The starting design was a 67-residue helical minibinder set against a bacterial DUF1284 domain-containing protein.

Target sequence: MIAIKPHHFVDILTALGEGHVEFQPHAYGHALHCVAEAILRDGNALLRMELGADDICQPCCHNLDGSCNDTIDTSFRPEAPKSKREWNLLIDRRWCERLGLAQDDCLTAREFCLRLRESSEDISDIYREMPRAGVLERQAKLQKGISLFLAKTAPVP

Starting binder sequence: GPKITKEFYEFMMRLIPTIRRKYGEKKGKEALELLENAIKEGKTDLEAYRLFFKKFPKIMYEFIYPH

The two are predicted to dock like this:
């Protein structure tokens, strides 16, 4: 079972739609590359919704006692929460509301992706503090990643 | 067709100083020049956004897809 933030799964699919099929280790030491490979390899991978530090965040050098301590100047998005942690939590809560998910809910990677397919035609409300061109680009890549993942993980008759 | 909008310009003009503070004066100058050239060439918001991801993939991923 993989503990994962909703937006981390969404970002893995968005990267797949961008053409990323291999993920590299990150200098922060977080487990994105391992988790992404496990999910992309197995559509039956069981996911647990984690709004706090998930399996990607646990080994990150910025994870301090279950909280991200990464400092980034967020003045470029003044309408969003100032901390990276609060911004990620806001995005994850918006995704949970749209997808009908809550902390500790479990579903397979395919089940999550199927919910996304039904709920991602317009993601502007998820990222409303970001520039529209960037949100539209993210949306197109996510939709492509959803299609690629579902085709890749389709059950064999 | 539609050129870079005020919304996109203002967002990038907030992001560029943030890039400068974290990655230094040279990166900040390169980002500003990329934006200025995109405007001069009549790029759309989407075309300019894609140019920033091509030029500064790690920086744009850090600020846009944070974790």
């Amino acid at each position: 079972m993989i503990a994962i933030k909703p937006h981390h799964f969404v970002d893995i699919l968005t990267a797949l739609g961008e053409g990323h099929v291999e993920f590299q280790p990150h200098a922060y030491g977080h487990a994105l590359h391992c988790v992404a490979e496990a999910i992309l390899r197995d559509g039956n991978a069981l996911l647990r919704m984690e709004l706090g530090a998930d399996d990607i965040c646990q080994p990150c050098c910025h994870n301090l006692d279950g909280s991200c301590n990464d400092t980034i100047d967020t003045s470029f998005r003044p309408e969003a929460p100032k901390s990276k942690r609060e911004w990620n939590l806001l995005i994850d809560r918006r995704w949970c509301e749209r997808l009908g998910l809550a902390q500790d809910d479990c579903l397979t990677a395919r089940e999550f992706c199927l919910r996304l397919r039904e709920s991602s035609e317009d993601i502007s409300d998820i990222y409303r503090e970001m520039p529209r061109a960037g949100v539209l680009e993210r949306q197109a890549k996510l939709q492509k990643g959803i299609s690629l993942f579902l085709a890749k993980t389709a059950p064999v008759p | 067709g539609p050129k870079i909008t005020k919304e996109f310009y203002e967002f990038m003009m907030r992001l560029i100083p943030t890039i400068r503070r974290k990655y230094g004066e040279k990166k900040g100058k390169e980002a500003l020049e990329l934006l200025e050239n995109a405007i001069k060439e009549g790029k759309t918001d989407l075309e300019a956004y894609r140019l920033f991801f091509k030029k500064f993939p790690k920086i744009m991923y850090e600020f846009i897809y944070p974790h």

All structures and effects on binding described here were computed, not measured.

Binder helix 1 surrounded the target's Phe76 with Phe11, Arg14, Leu15 and Thr18. Helix 3 laid Leu46, Tyr49 and Arg50 against the target helix bearing Glu137. Helix 4 and the C-terminal tail reached the target's Thr14, Glu18 and Arg138. Each design below was compared with its parent, the best design up to that point.

## Design 1: helix 3 and the tail

Y49W/P66F was predicted to strengthen binding greatly. The binder's Trp49 kept the tyrosine's contacts with target Gly134 and Glu137, and its larger ring also reached Pro131. In the tail, Pro66 had only grazed the target, whereas Phe66 lay against its Asp11, Ile12, Phe23 and Leu32, with a backbone hydrogen bond to Asp11. Added nonpolar burial probably outweighed a hydrogen bond lost at binder Glu7, although neither mutation was tested alone. This design became the parent.

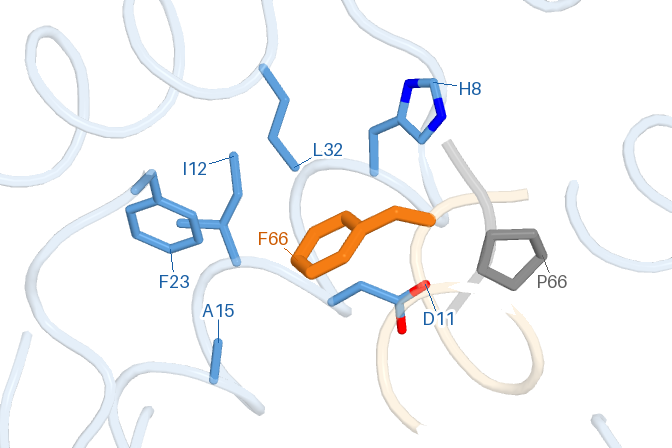
P66F is shown near target Asp11, Ile12, Phe23 and Leu32, with the old binder laid onto the new pose, the old side chain gray, the new one orange and target residues blue. Throughout, dashed lines are the polar contacts of just the one model drawn; the description keeps to bonds found in a majority of the models.

## Design 2: the N-terminus

G1M left predicted binding essentially unchanged. Neither glycine nor methionine made lasting contact with the target from this end of the binder, and the mutation was not kept.

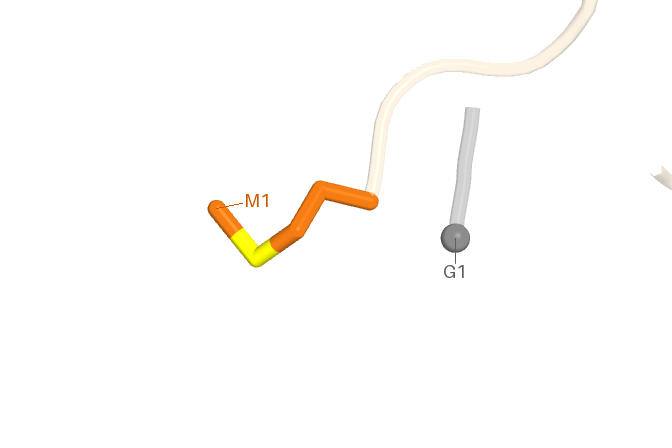
G1M is shown with no target residue near enough to draw.

## Design 3: helices 1 and 3

R14I/D45M was far less likely to bind, by the model, and was dropped. The binder's Arg14 had rested on target Phe76 and Pro78 and hydrogen-bonded to the Phe76 backbone, while its Asp45 only brushed target Ala133. The variant could not be placed reliably. Isoleucine's side chain cannot donate a hydrogen bond, which makes R14I the likelier cause.

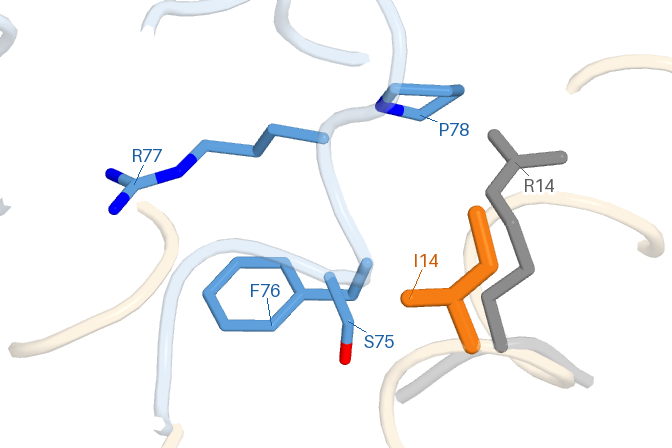
R14I is laid onto the parent's pose beside target Ser75, Phe76, Arg77 and Pro78.

## Design 4: helices 3 and 4 and the tail

L46Y/E62L/I64D/F66G was predicted to destabilize the complex severely, so the parent stayed. No dependable pose emerged. Glycine removed the binder's Phe66 ring from its nonpolar patch, and aspartate put a charge at Ile64, whose backbone had bonded to target Arg138. Either could be costly, but so could replacing binder Leu46 beside target Glu137, or even the loosely engaged binder Glu62.

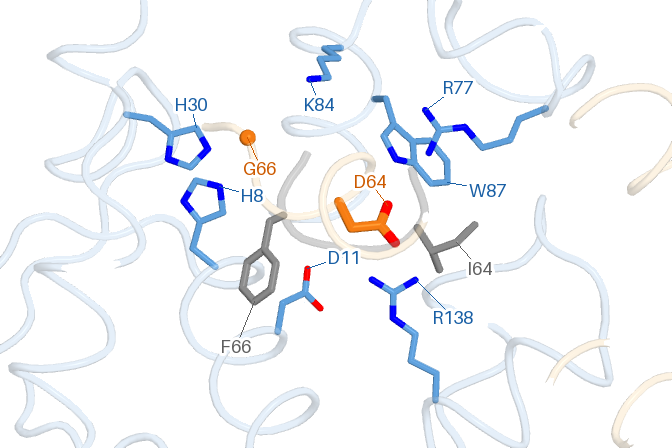
F66G and I64D are laid onto the parent's pose near target Asp11, Trp87 and Arg138.

## Design 5: helix 1 and the tail

F11L/Y65R was expected to be a much weaker binder and was set aside. The binder's Phe11 had bridged target Phe76, Met130 and Pro131, and its Tyr65 had covered target Asp11, Thr14 and Arg138. The variant had no trustworthy pose, but leucine may underfill the first site, and arginine may be repelled by Arg138 at the second.

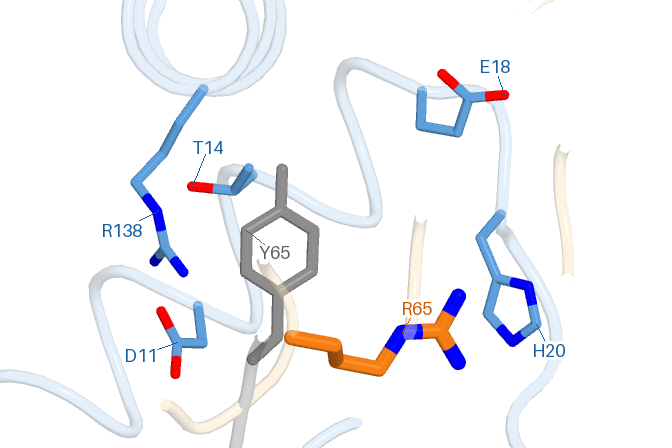
Y65R is shown with target Asp11, Thr14, Glu18 and Arg138.

## Design 6: positions 15 and 66

L15R/F66M sharply weakened predicted binding and was not retained. It put a charge where binder Leu15 had met target Phe76 and exchanged the tail's Phe66 ring for a flexible chain. Disrupted hydrophobic packing is a plausible explanation, though the complex was too uncertain to show new contacts.

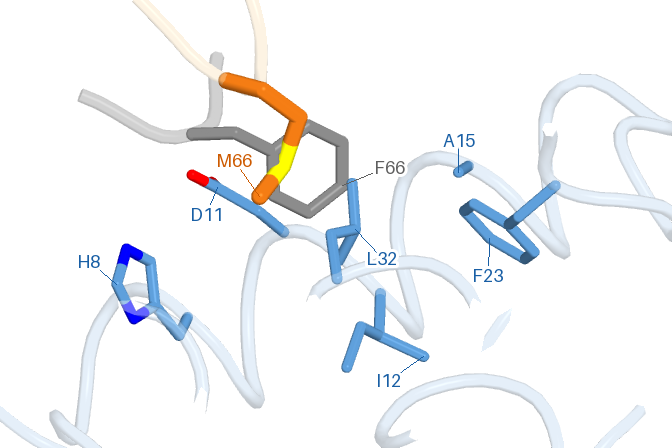
F66M is shown among target Asp11, Ile12, Phe23 and Leu32.

## Design 7: neighbors on helix 4

Y61R/E62Y was about as likely to bind as the parent, by the model. Both original binder residues had only skimmed the target. Arg61 now formed a salt bridge with target Glu18 and touched His20, while binder Tyr62 met target Ile72. Such peripheral contacts may barely repay the cost of displacing water. The parent was unchanged.

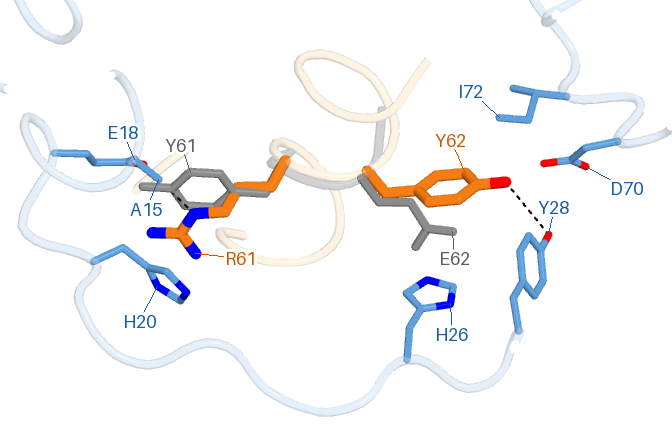
Y61R and E62Y are shown with target Glu18, His20, Tyr28 and Ile72.

## Design 8: two phenylalanines

F53A/F63L was predicted to leave the complex about as stable as before. Binder position 53 had no persistent target contact with either side chain. Leu63 largely let go of target Phe76, but binder Ile64 picked up Phe76 and Met130, perhaps compensating for this and for contacts lost in the tail. The pair was not adopted.

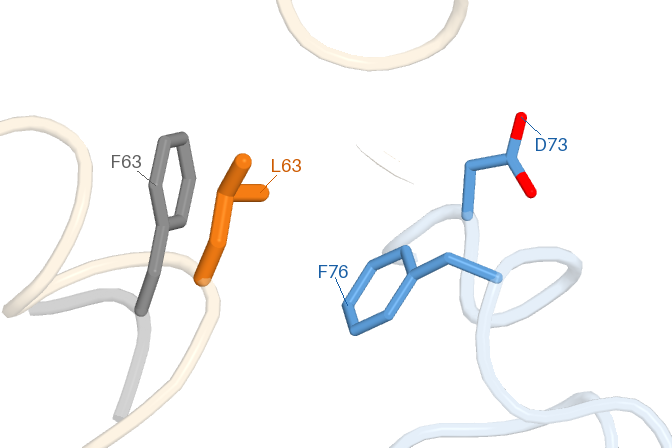
F63L is shown beside target Asp73 and Phe76.

## Design 9: helices 3 and 4

F53Y/Y61L was expected to be a weaker binder and was discarded. The binder's Tyr53 came just within reach of target Lys141, and its Leu61 gave up the tyrosine's faint contacts with target Ala15, Glu18 and His20. These small differences do not explain the result.

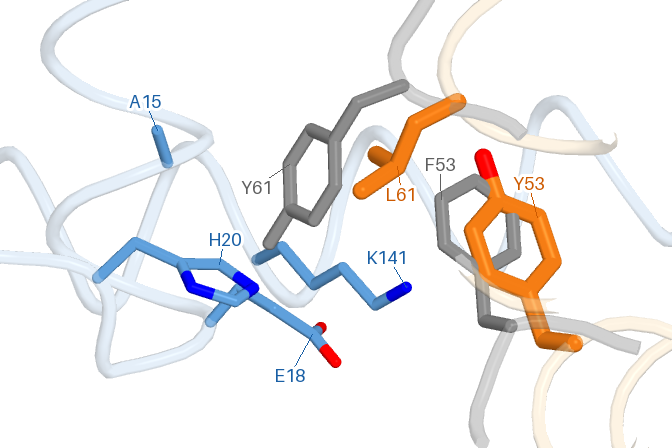
Y61L and F53Y are shown with target Ala15, Glu18, His20 and Lys141.

## Design 10: tyrosines at 49 and 66

W49Y/F66Y was predicted to weaken binding, and the parent stood. Returning binder position 49 to tyrosine lost target Pro131. The tail's Tyr66 left the patch around target Ile12, Phe23 and Leu32 for Lys84, possibly because its hydroxyl was hard to bury there. Binder His67 also lost a backbone hydrogen bond to target Asn88.

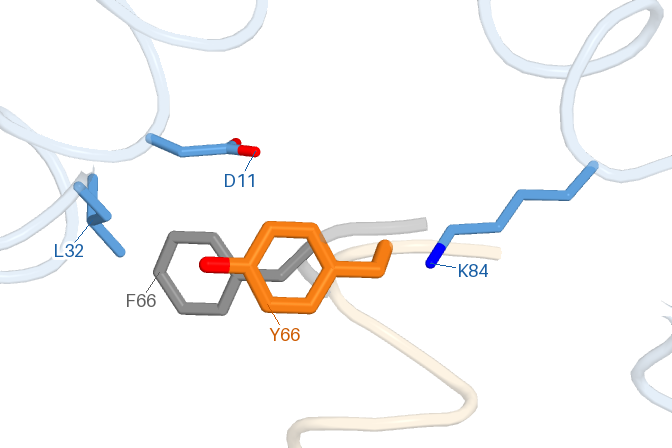
F66Y is shown near target Asp11, Leu32 and Lys84, with the old binder laid onto the new pose.

## Design 11: helix 4 and the tail

Y61R/F66H made no clear difference to predicted binding and was not carried forward. Binder Arg61 again paired with target Glu18. The more polar His66 traded the phenylalanine's site for target His7, Trp87 and Asn88, hydrogen-bonding to His7 through its backbone and also to Trp87, while binder His67 lost contacts. The tail apparently had more than one workable arrangement.

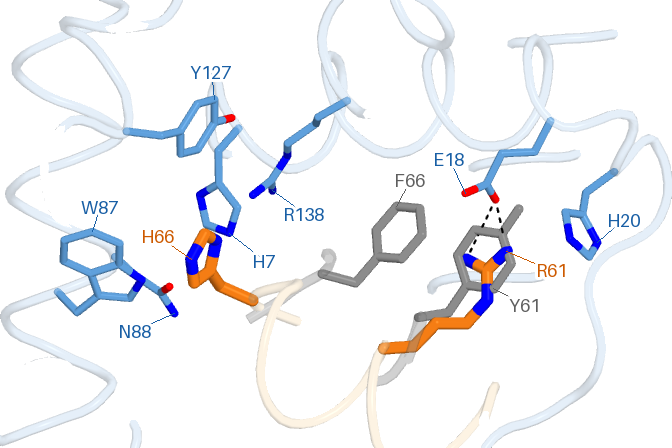
F66H and Y61R are shown with target His7, Glu18, Trp87 and Asn88.

## Design 12: positions 15 and 63

L15F/F63L was predicted to stabilize the complex and became the parent. The binder's Phe15 touched target Phe76, as leucine had, while its Leu63 drew back, so the aromatic partner effectively moved from helix 4 to helix 1. Binder Lys22 gained packing against target Asp73, but binder Arg14 lost its hydrogen bond to Phe76. This mixed exchange does not clearly account for the gain.

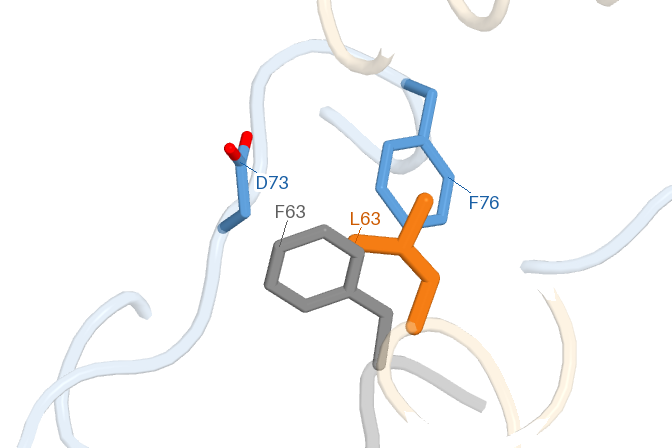
F63L is shown next to target Asp73 and Phe76.

## Design 13: an isomer on helix 3

L46I was expected to be a stronger binder. The binder's Ile46 kept leucine's contact with target Glu137 and added Ala133. Branching closer to the backbone probably fitted better against this small residue on the target helix. The gain belonged to this mutation alone, and it was carried forward.

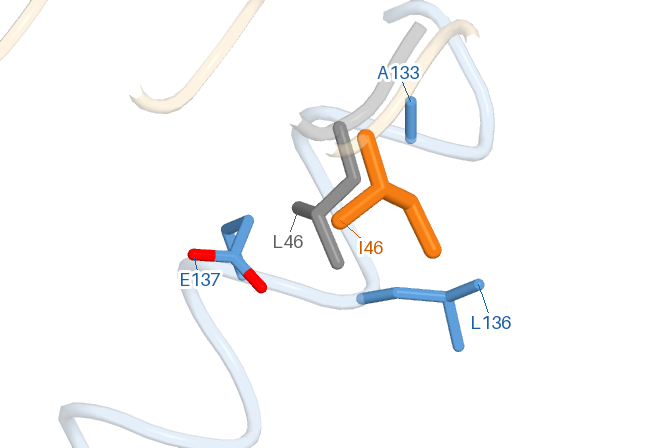
L46I is shown against target Ala133, Leu136 and Glu137.

## Design 14: helix 1 and the C-terminus

F15L/K22R/F66P/H67V was more likely to bind, by the model, and became the parent. Restored Leu15 still touched target Phe76. Where binder Lys22 had paired with target Asp73, Arg22 formed a salt bridge with Asp70, hydrogen-bonded to Tyr28 and lay against Ile72, as suits its longer reach and broad guanidinium group.

In the tail, Pro66 gave up the phenylalanine's patch, met target Lys84 and took over the backbone hydrogen bond to target His7 from binder His67. Val67 nestled against target His8 and His30, its backbone bonding to His8 and Asn88. Proline's rigidity may have helped position this backbone, but the mutations' contributions could not be separated.

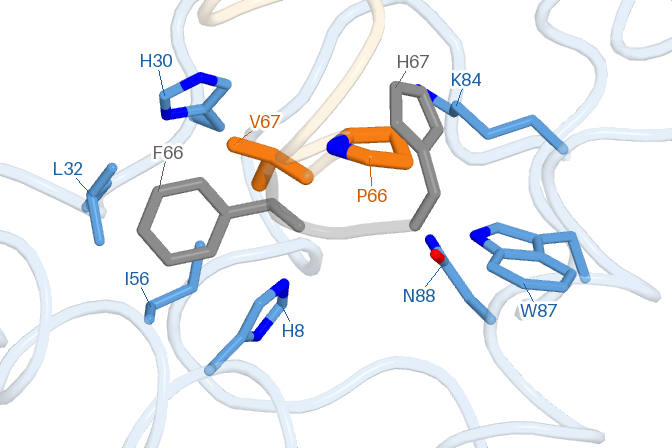
H67V and F66P are shown near target His8, His30, Lys84 and Asn88, with the old binder laid onto the new pose.

## Design 15: the start of helix 1

E7F/F11I was predicted to destabilize the complex greatly and was rejected. The binder's Glu7 had touched target Pro131 and hydrogen-bonded to the Arg132 backbone, whereas Phe7 found no lasting partner. Binder Ile11 kept target Phe76 and gained Pro78 but lost Met130 and Pro131. Helix 1 thus seemed no longer to tie the two target loops together.

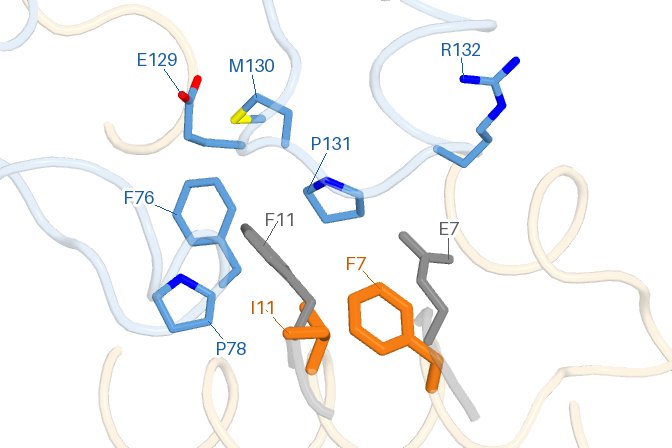
F11I and E7F are shown with target Phe76, Met130, Pro131 and Arg132.

## Design 16: positions 61 and 65

With Y61D/Y65P, predicted binding was much weaker, so the parent remained. In that parent, binder Tyr61 packed and hydrogen-bonded with target His20. Asp61 did neither and may have been repelled by target Glu18. Binder Pro65 made a backbone hydrogen bond to target Arg138 but lost the tyrosine's broad coverage of Asp11, Thr14 and Arg138.

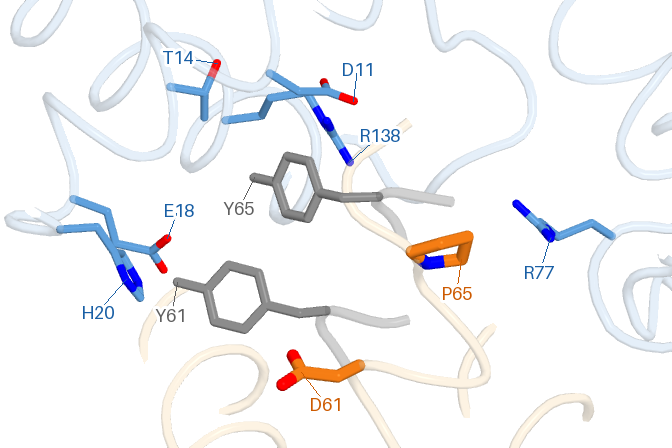
Y65P and Y61D are shown with target Asp11, Thr14, Glu18, His20 and Arg138.

## Design 17: positions 49, 64, 66 and 67

W49Y/I64F/P66D/V67I was far less likely to bind, by the model, and was not kept. The binder's Tyr49 again lacked target Pro131, while its Phe64 preserved isoleucine's contacts. Binder Asp66 gained a salt bridge to target Arg77 and a hydrogen bond to Trp87, and binder Ile67 shifted to target Asp11 and Leu32. The tail's backbone bonds to target His7, His8 and Asn88 disappeared, a loss the new contacts apparently did not offset.

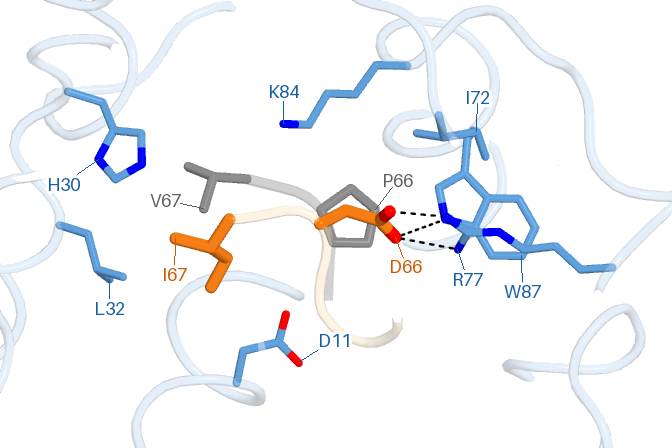
V67I and P66D are shown with target Asp11, Leu32, Arg77, Lys84 and Trp87.

## The resulting binder

Design 14 was the best overall and was expected to be a much stronger binder than the start, from which it differed by K22R/L46I/Y49W/F63L/H67V.

Final binder sequence: GPKITKEFYEFMMRLIPTIRRRYGEKKGKEALELLENAIKEGKTDIEAWRLFFKKFPKIMYELIYPV

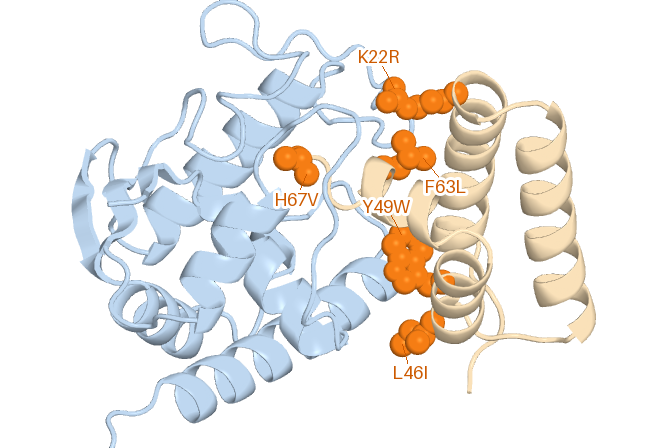
The final complex is shown with the target pale blue, the binder pale orange and side chains that differ from the start as orange spheres.

The predictions favored a binder that enclosed target Phe76 and reached across to Met130 and Pro131. On helix 1, that meant aromatic Phe11, a nonpolar residue at 15, hydrogen-bonding Glu7 and Arg14, and basic residues at 21 and 22 facing target Asp73 and Asp70. On helix 3, they favored beta-branched Ile46 and the large ring of Trp49, with Arg50 pairing with target Glu137. Toward the C-terminus, they favored nonpolar Ile64, aromatic Tyr65 and a compact Pro66 and Val67 with their backbones bonded to the target. Only L46I was isolated as a gain, so the other preferences are inferences.

Designs fared poorly in the predictions when they lost the rings at binder positions 11 or 65, removed Arg14, shrank Trp49, or placed arginine at 15 or aspartate at 61, 64 or 66. Those are the mutations to avoid, even where one offers a new salt bridge.